Q: The target is a winged helix-turn-helix transcriptional regulator from Nitrosopumilus sp., possibly just one domain of it: MALVCYHGEIPHKINQERANSILKTVLDLNRRKIIFCIKNEPKTISQISEETGLSISSVYRKIRKLDEKKLLFLSGNINLHKKREFRYKSKIRKVVVVFDKNSIDVKIYSN

The starting binder is a nanobody, numbered sequentially along its chain: EVQLVESGGGVVQPGGSLRLSCVASRIGSDSFLMAWYRQTPGNQRDWLATISFSGATLYADSVKGRFTVSRDNAKNTVYLQMNSLRPEDTALYYCRDEVFKYWGQGTLVTVSS

This is the structural model for those sequences.
Amino acid sequence: MALVCYHGEIPHKINQERANSILKTVLDLNRRKIIFCIKNEPKTISQISEETGLSISSVYRKIRKLDEKKLLFLSGNINLHKKREFRYKSKIRKVVVVFDKNSIDVKIYSN
Amino acid sequence: EVQLVESGGGVVQPGGSLRLSCVASRIGSDSFLMAWYRQTPGNQRDWLATISFSGATLYADSVKGRFTVSRDNAKNTVYLQMNSLRPEDTALYYCRDEVFKYWGQGTLVTVSS
Repeated sequence: MALVCYHGEIPHKINQERANSILKTVLDLNRRKIIFCIKNEPKTISQISEETGLSISSVYRKIRKLDEKKLLFLSGNINLHKKREFRYKSKIRKVVVVFDKNSIDVKIYSN
Repeated sequence: EVQLVESGGGVVQPGGSLRLSCVASRIGSDSFLMAWYRQTPGNQRDWLATISFSGATLYADSVKGRFTVSRDNAKNTVYLQMNSLRPEDTALYYCRDEVFKYWGQGTLVTVSS
């Protein structure tokens, strides 16, 4: 089984437990909705809720889980009301799974 | 209900160091996103640093390179290591739970000769 994470074009081996955690995450429908929502740019919890149709509390729980799995970039800026706003971006850009012959190959591409 | 208790403040000379602690009295994932702020008399509280449960961090430009936020999730504690302290760092320092918007009581840091 080949388990590889790519940072740009540079591959790094990852262990089976890490690869399985990422696969379970992207196979979960609601977590995948969030990952797609924040794949290309960082967004606030409110933006994610609006775009995914998930409740604020549901988005919070899923973002917390993604953070626990170390799958998020965190950033922040000041909004129009001069309050600190925090934004989340997915570390996962692409996952490729090849189930072929007597093996499974997993390639994970990071942002 | 979450209670946040800061400690570690005191009097230190310029160039010195202090480590502040913030202990959450309630157990759970409620300390997902924790932050440090400081306040001088007559001014609003200024954001300094934020740390997520997994240890992702953000810093205000004014403290980058001098202050380090960290956490020990087993102890429900968030730390602020302050190095190369200056008189203008004199303030009341607060921790905050950024998810539920709870503040601690503050701990005073005085930097003077």

How does it sit?

A: The structures and binding outcomes here are all computed predictions, not measurements. The binder spans a target helix and the neighboring strands. Its Phe32, Phe53 and Val99 meet the helix, where Ser52 and Ser54 hydrogen-bond to the target's Asp67. Its Leu33, Trp47, Thr50, Ala56, Leu58 and Glu98 rest on the strands, mostly around the target's Leu74 and Phe86. This design is the first reference.

Q: The binder's Ser29, in CDR1, has no steady target contact. Is the S29F variant predicted to bind more strongly?

A: No, it appears to bind far more weakly, and no reliable pose emerges. Lost contacts don't explain this; a bulky hydrophobic ring may disturb the loop.

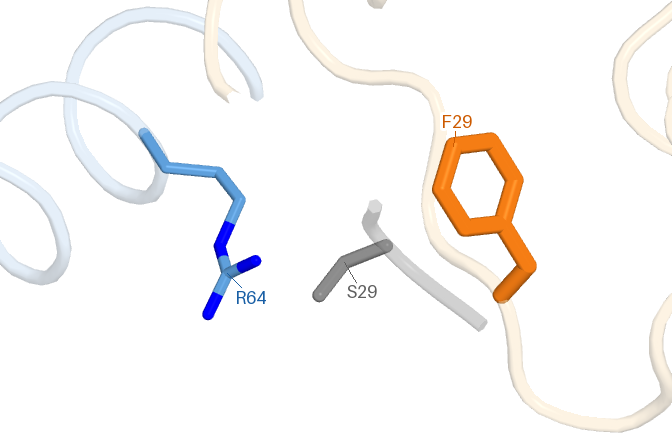
S29F laid onto the earlier pose near the target's Arg64, with the old side chain gray, the new one orange and target residues blue. Only one of the repeated predictions is pictured each time, with dashes for its possible hydrogen bonds; the description keeps to bonds found in a majority of the models.

Q: Leu33, also in CDR1, packs against the target's Leu74 and Phe86. Is predicted binding worse or better with L33V?

A: Much worse, and the binder cannot be placed with confidence. Valine is probably too short to reach both hydrophobic partners.

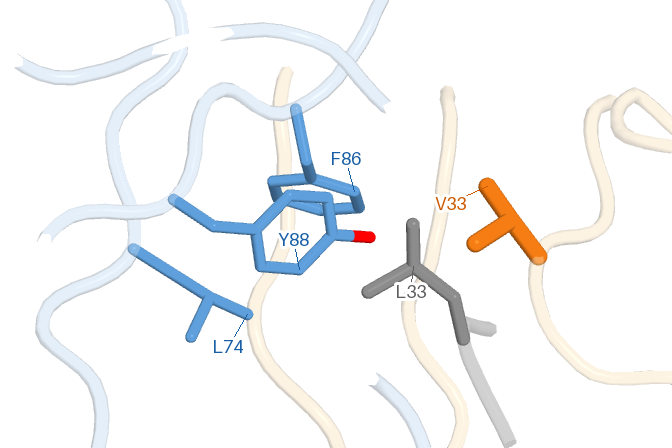
L33V with the target's Leu74, Phe86 and Tyr88.

Q: Thr50 in CDR2 rests on the target's Phe86. Tell me whether T50M leaves predicted binding better or worse than the reference.

A: Far worse, with the pose again uncertain. The space beside Phe86 may be too tight for methionine's long side chain.

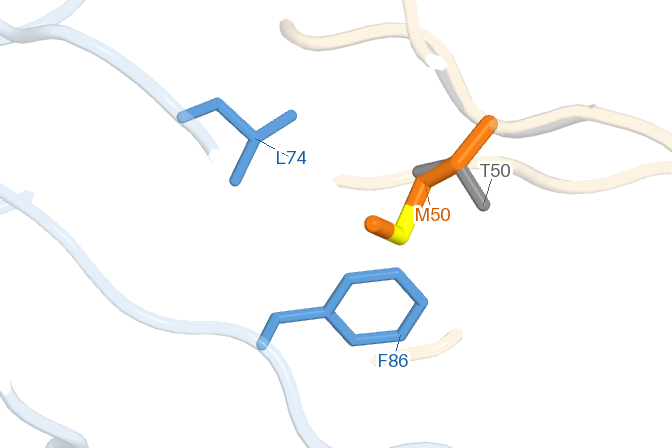
T50M laid onto the earlier pose, with the target's Leu74 and Phe86.

Q: Ser29 has no steady partner, while Leu58 in CDR2 lies against the target's Leu74, Ser75 and Phe86. What would you anticipate from S29Q/L58T?

A: A decline in predicted binding, with no dependable pose. Threonine may cover the strands less well than leucine, but this step cannot separate the substitutions.

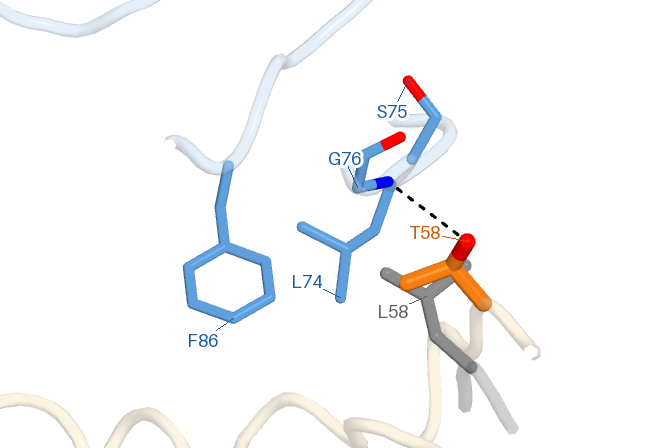
L58T with the target's Leu74, Ser75, Gly76 and Phe86.

Q: Phe32 in CDR1 touches the target's Ile63, Arg64, Asp67 and Tyr88, and Leu58 lies on the strands. Is F32Y/L58I predicted to bind more strongly?

A: No, much more weakly, and its placement is unresolved. The added hydroxyl could crowd the helix, or isoleucine's branching could fit the strands poorly.

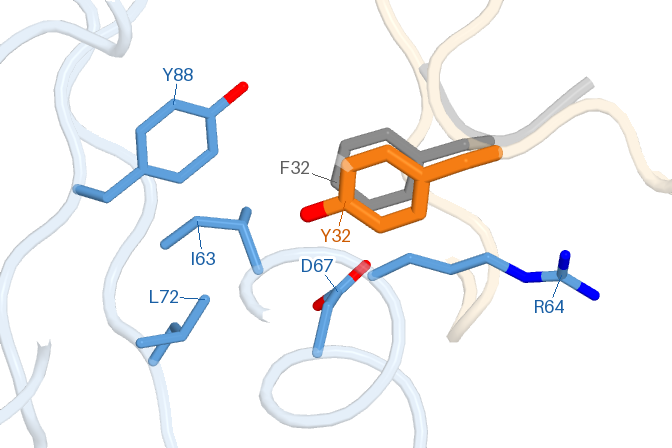
F32Y with the target's Ile63, Arg64, Asp67, Leu72 and Tyr88.

Q: Val99 in CDR3 packs against the target's Tyr60. Is modelled binding worse or better with V99H?

A: Better, so this becomes the reference. His99 still meets Tyr60, and its flat ring may suit that aromatic neighbor better than valine does.

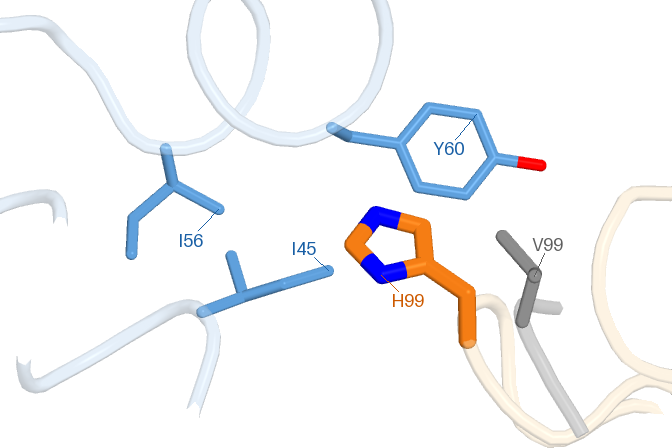
V99H with the target's Ile45, Ile56 and Tyr60.

Q: Back at Leu33, which touches the target's Leu74 and Phe86, does L33S leave predicted binding better or worse than the reference?

A: Far worse, without a trustworthy pose. Both valine and serine shorten the side chain, which suggests this spot needs leucine's hydrophobic reach.

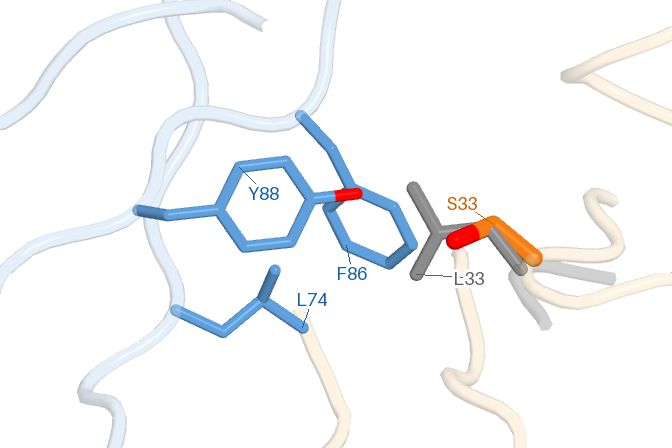
L33S with the target's Leu74, Phe86 and Tyr88.

Q: Phe100 in CDR3 only grazes the target's Tyr60. What would you expect from F100I?

A: Essentially no change in predicted binding, so phenylalanine stays. Ile100 has no steady contact, while the binder's Asp30 now packs against the target's Arg64. The ring seems to contribute little here.

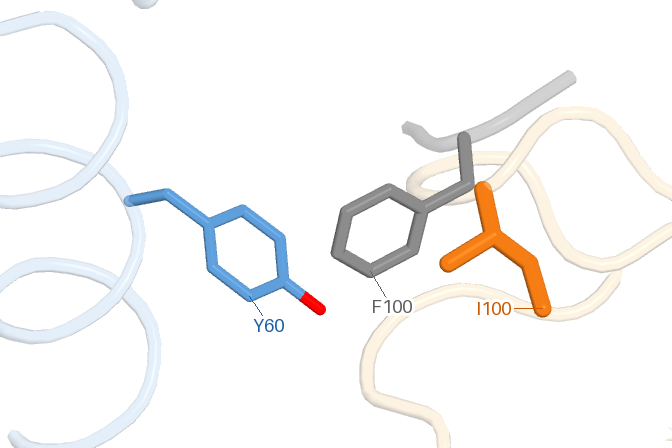
F100I with the target's Tyr60.

Q: In this reference, Ser29 brushes the target's Arg64. Is S29Q alone predicted to bind more strongly?

A: No, it appears comparable and is not kept. Gln29 brushes Arg64 just as lightly, so a flexible polar residue seems tolerated. That points toward L58T in the earlier pair's decline, although the reference has since changed.

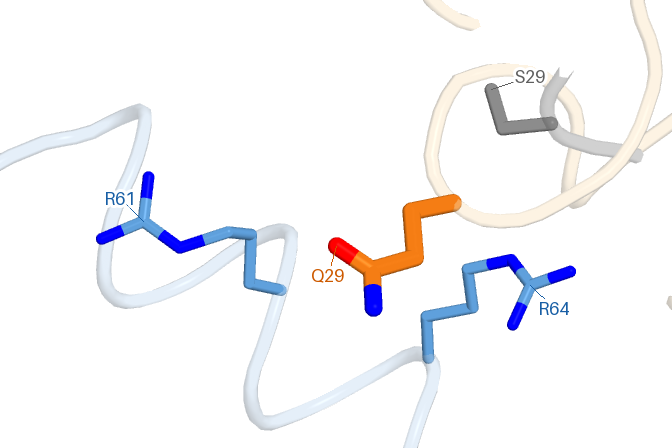
S29Q, with the old binder laid onto the new pose, near the target's Arg61 and Arg64.

Q: Asp30 in CDR1 makes a backbone hydrogen bond to the target's Arg64. Is predicted binding worse or better with D30E?

A: Neither; it is about unchanged, and aspartate stays. Glu30 makes its backbone bond to the target's Tyr60 instead, and the extra length apparently adds nothing.

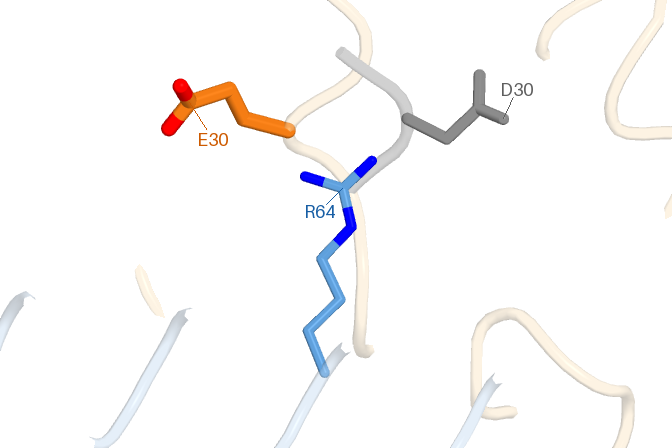
D30E with the target's Arg64.

Q: Phe32 now packs against the target's Tyr60, Ile63, Arg64, Asp67 and Tyr88, with a backbone hydrogen bond to Tyr60. Tell me whether F32W leaves predicted binding better or worse.

A: Worse. Trp32 keeps those neighbors but loses the hydrogen bond, and the binder's Leu33 comes off the target's Leu74. The larger ring may wedge the loop away.

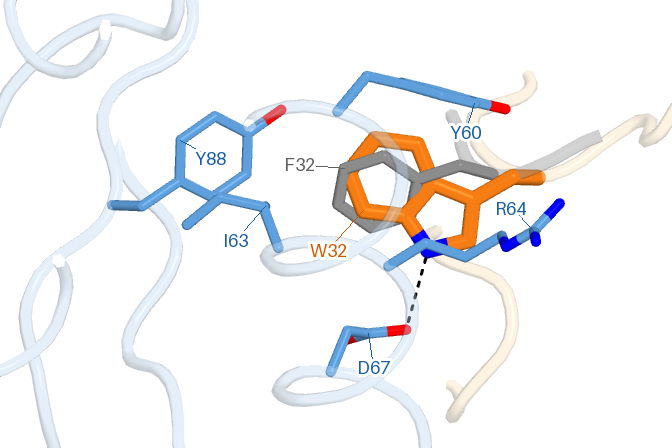
F32W with the target's Tyr60, Ile63, Arg64, Asp67 and Tyr88.

Q: If you tried F32L at that same closely surrounded phenylalanine, what would you anticipate?

A: A predicted improvement, and it joins V99H in the reference. Leu32 gives up Ile63 but keeps the other contacts, including the backbone bond, and the binder's Asp30 gains packing against Arg64. A smaller hydrophobic residue probably lets the loop settle against the helix.

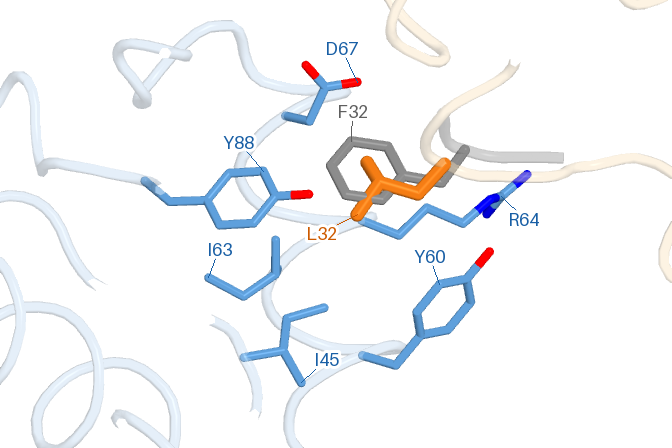
F32L with the target's Ile45, Tyr60, Ile63, Arg64, Asp67 and Tyr88.

Q: Ser54 in CDR2 nestles against the target's Asp67 and Lys70, bonding to both through its backbone and to Asp67 through its hydroxyl. His99 rests on the target's Tyr60. Is S54T/H99M predicted to bind more strongly?

A: No, far more weakly, and no convincing pose remains. An extra methyl could upset the hydrogen bonds, or losing the histidine ring could be costly; the pair leaves this open.

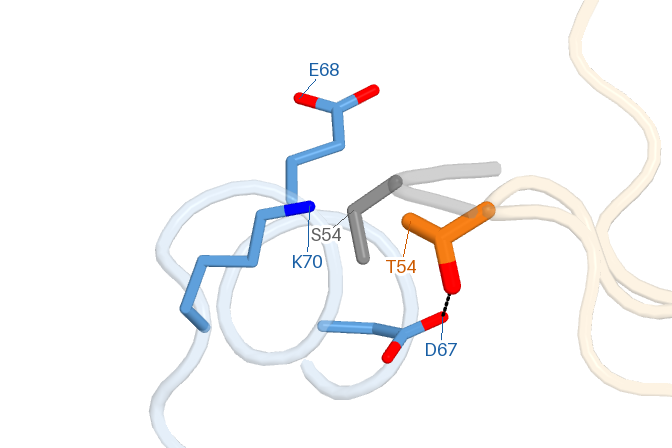
S54T with the target's Asp67, Glu68 and Lys70.

Q: Ser31 in CDR1 lightly touches the target's Tyr60, and Leu58 contacts its Leu74, Ser75 and Phe86. Is modelled binding worse or better with S31G/L58I?

A: Worse. Gly31 still skims Tyr60, while Ile58 loses Leu74. Every variant with a β-branched residue at 58 fares worse, but each carries another substitution, and here glycine could also loosen CDR1.

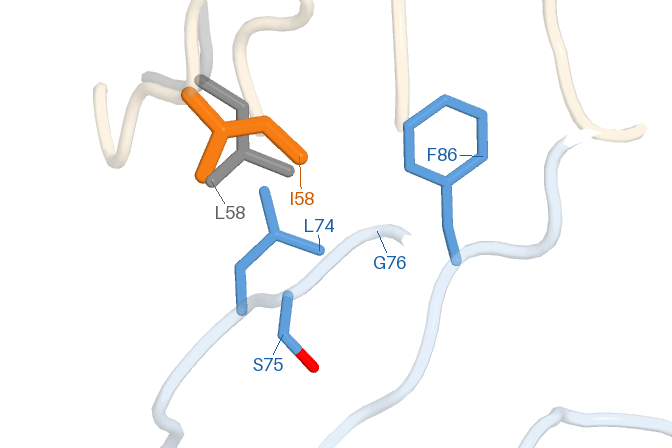
L58I with the target's Leu74, Ser75, Gly76 and Phe86.

Q: Ala56 in CDR2 touches the target's Leu74. Does A56L leave predicted binding better or worse than the reference?

A: Neither; it looks about equal, so alanine stays. Leu56 meets the same partner and no others, which suggests spare room with little to gain.

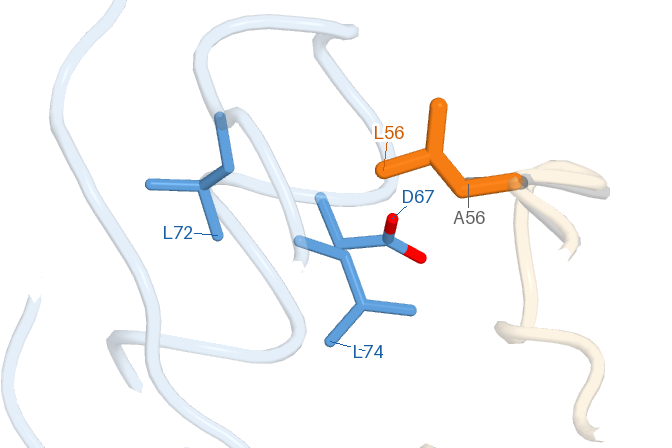
A56L with the target's Asp67, Leu72 and Leu74.

Q: Ser54 has its hydrogen bonds to the target's Asp67 and Lys70. What would you expect from S54Y?

A: A large decline in predicted binding. Tyr54 keeps its backbone bonds and packs against Asp67 and Glu68, but the side-chain bonds to Asp67 vanish. The binder's Phe53 also loses Glu68, and its Phe100 loses Tyr60. Serine's small, closely held hydroxyl is probably what fits here.

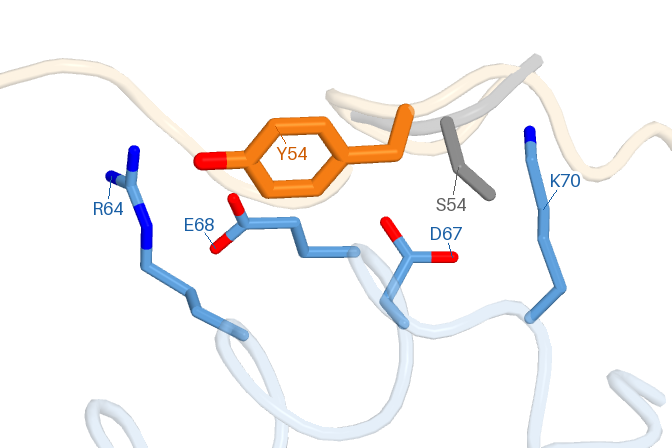
S54Y with the target's Arg64, Asp67, Glu68 and Lys70.

Q: Asp30 now meets the target's Arg64 through packing, a salt bridge and a backbone hydrogen bond. Is D30S predicted to bind more strongly?

A: No, it appears comparable, and the reference stands. Ser30 keeps only the backbone bond, so the salt bridge seems dispensable, as solvent-exposed ones often are.

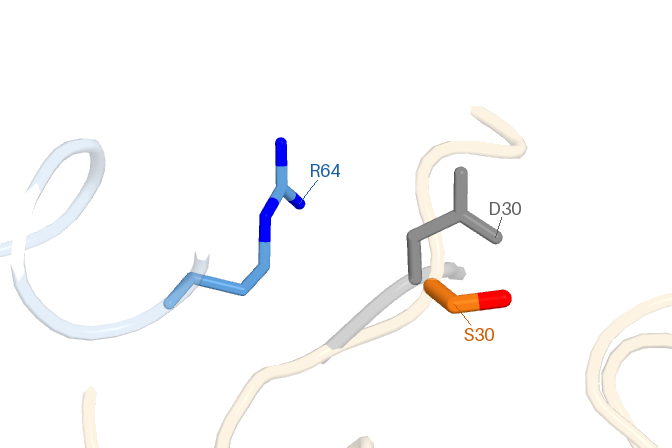
D30S with the target's Arg64.

Q: Glu98 in CDR3 packs against the target's Phe86. Is predicted binding worse or better with E98D?

A: Worse, although Asp98 still touches Phe86. The shorter side chain may offer the ring less hydrocarbon while bringing the charge closer.

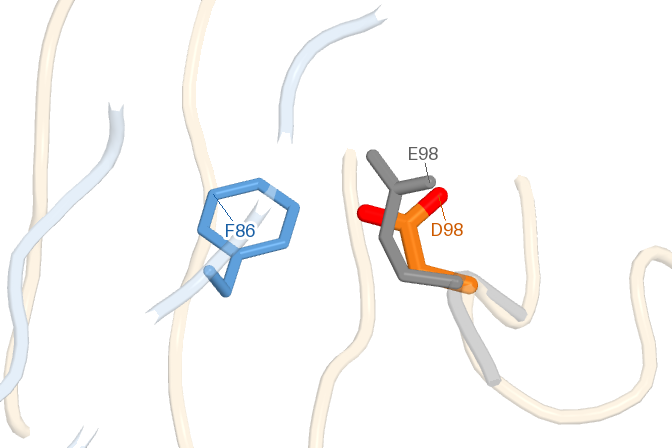
E98D with the target's Phe86.

Q: Thr50 and Glu98 both lie against the target's Phe86. Tell me whether T50V/E98I leaves predicted binding better or worse than the reference.

A: Better, and both are carried forward. Val50 and Ile98 keep the Phe86 contact. The binder's Ser29 and Asp30 gain backbone bonds to the target's Arg64 and Tyr60 respectively, and Leu33 reaches Tyr88, while Asp30 stops packing against Arg64. Nonpolar surroundings probably suit Phe86, and valine keeps threonine's compact shape, but neither substitution can be credited alone.

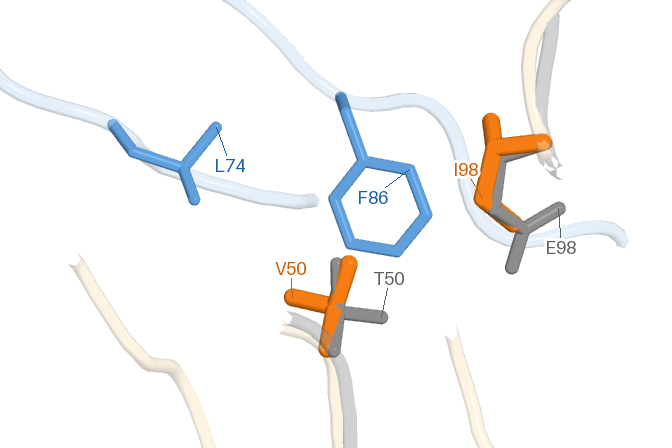
T50V/E98I with the target's Leu74 and Phe86.

Q: Which design is best overall?

A: The one carrying F32L/T50V/E98I/V99H: EVQLVESGGGVVQPGGSLRLSCVASRIGSDSLLMAWYRQTPGNQRDWLAVISFSGATLYADSVKGRFTVSRDNAKNTVYLQMNSLRPEDTALYYCRDIHFKYWGQGTLVTVSS

It is predicted to bind far better than the start, with a confidently modelled interface. In it, His99 packs against the target's Ile45, Tyr60 and Tyr88 and hydrogen-bonds to Tyr88.

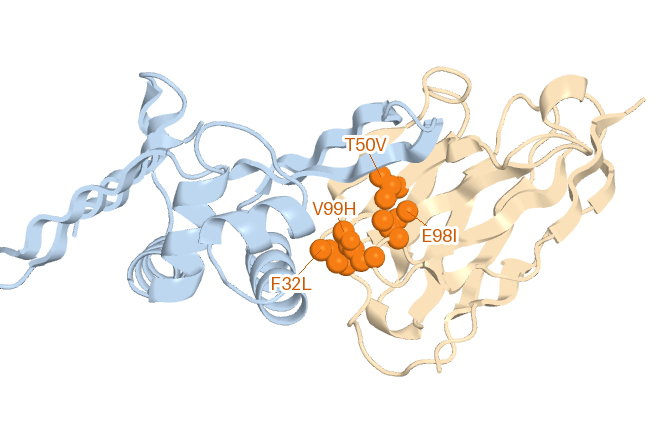
The final complex, with the target pale blue, the binder pale orange and the side chains that differ from the start as orange spheres.

Q: What does this target want from a binder?

A: The predictions favor well-fitted hydrophobic cover over the target's Leu74 and Phe86: leucine at binder position 33, probably leucine at 58, and compact valine at 50 together with isoleucine at 98. Along the helix they favor leucine over a large ring at 32, histidine at 99 beside the target's Tyr60, and a small hydrogen-bonding serine at 54, which grips the target's Asp67 alongside Ser52.

Positions 30, 56 and 100 tolerate the substitutions tried without gaining from them. The predictions argue against shortening Leu33, against aspartate at 98, and against the bulk of phenylalanine at 29, tryptophan at 32, methionine at 50 or tyrosine at 54.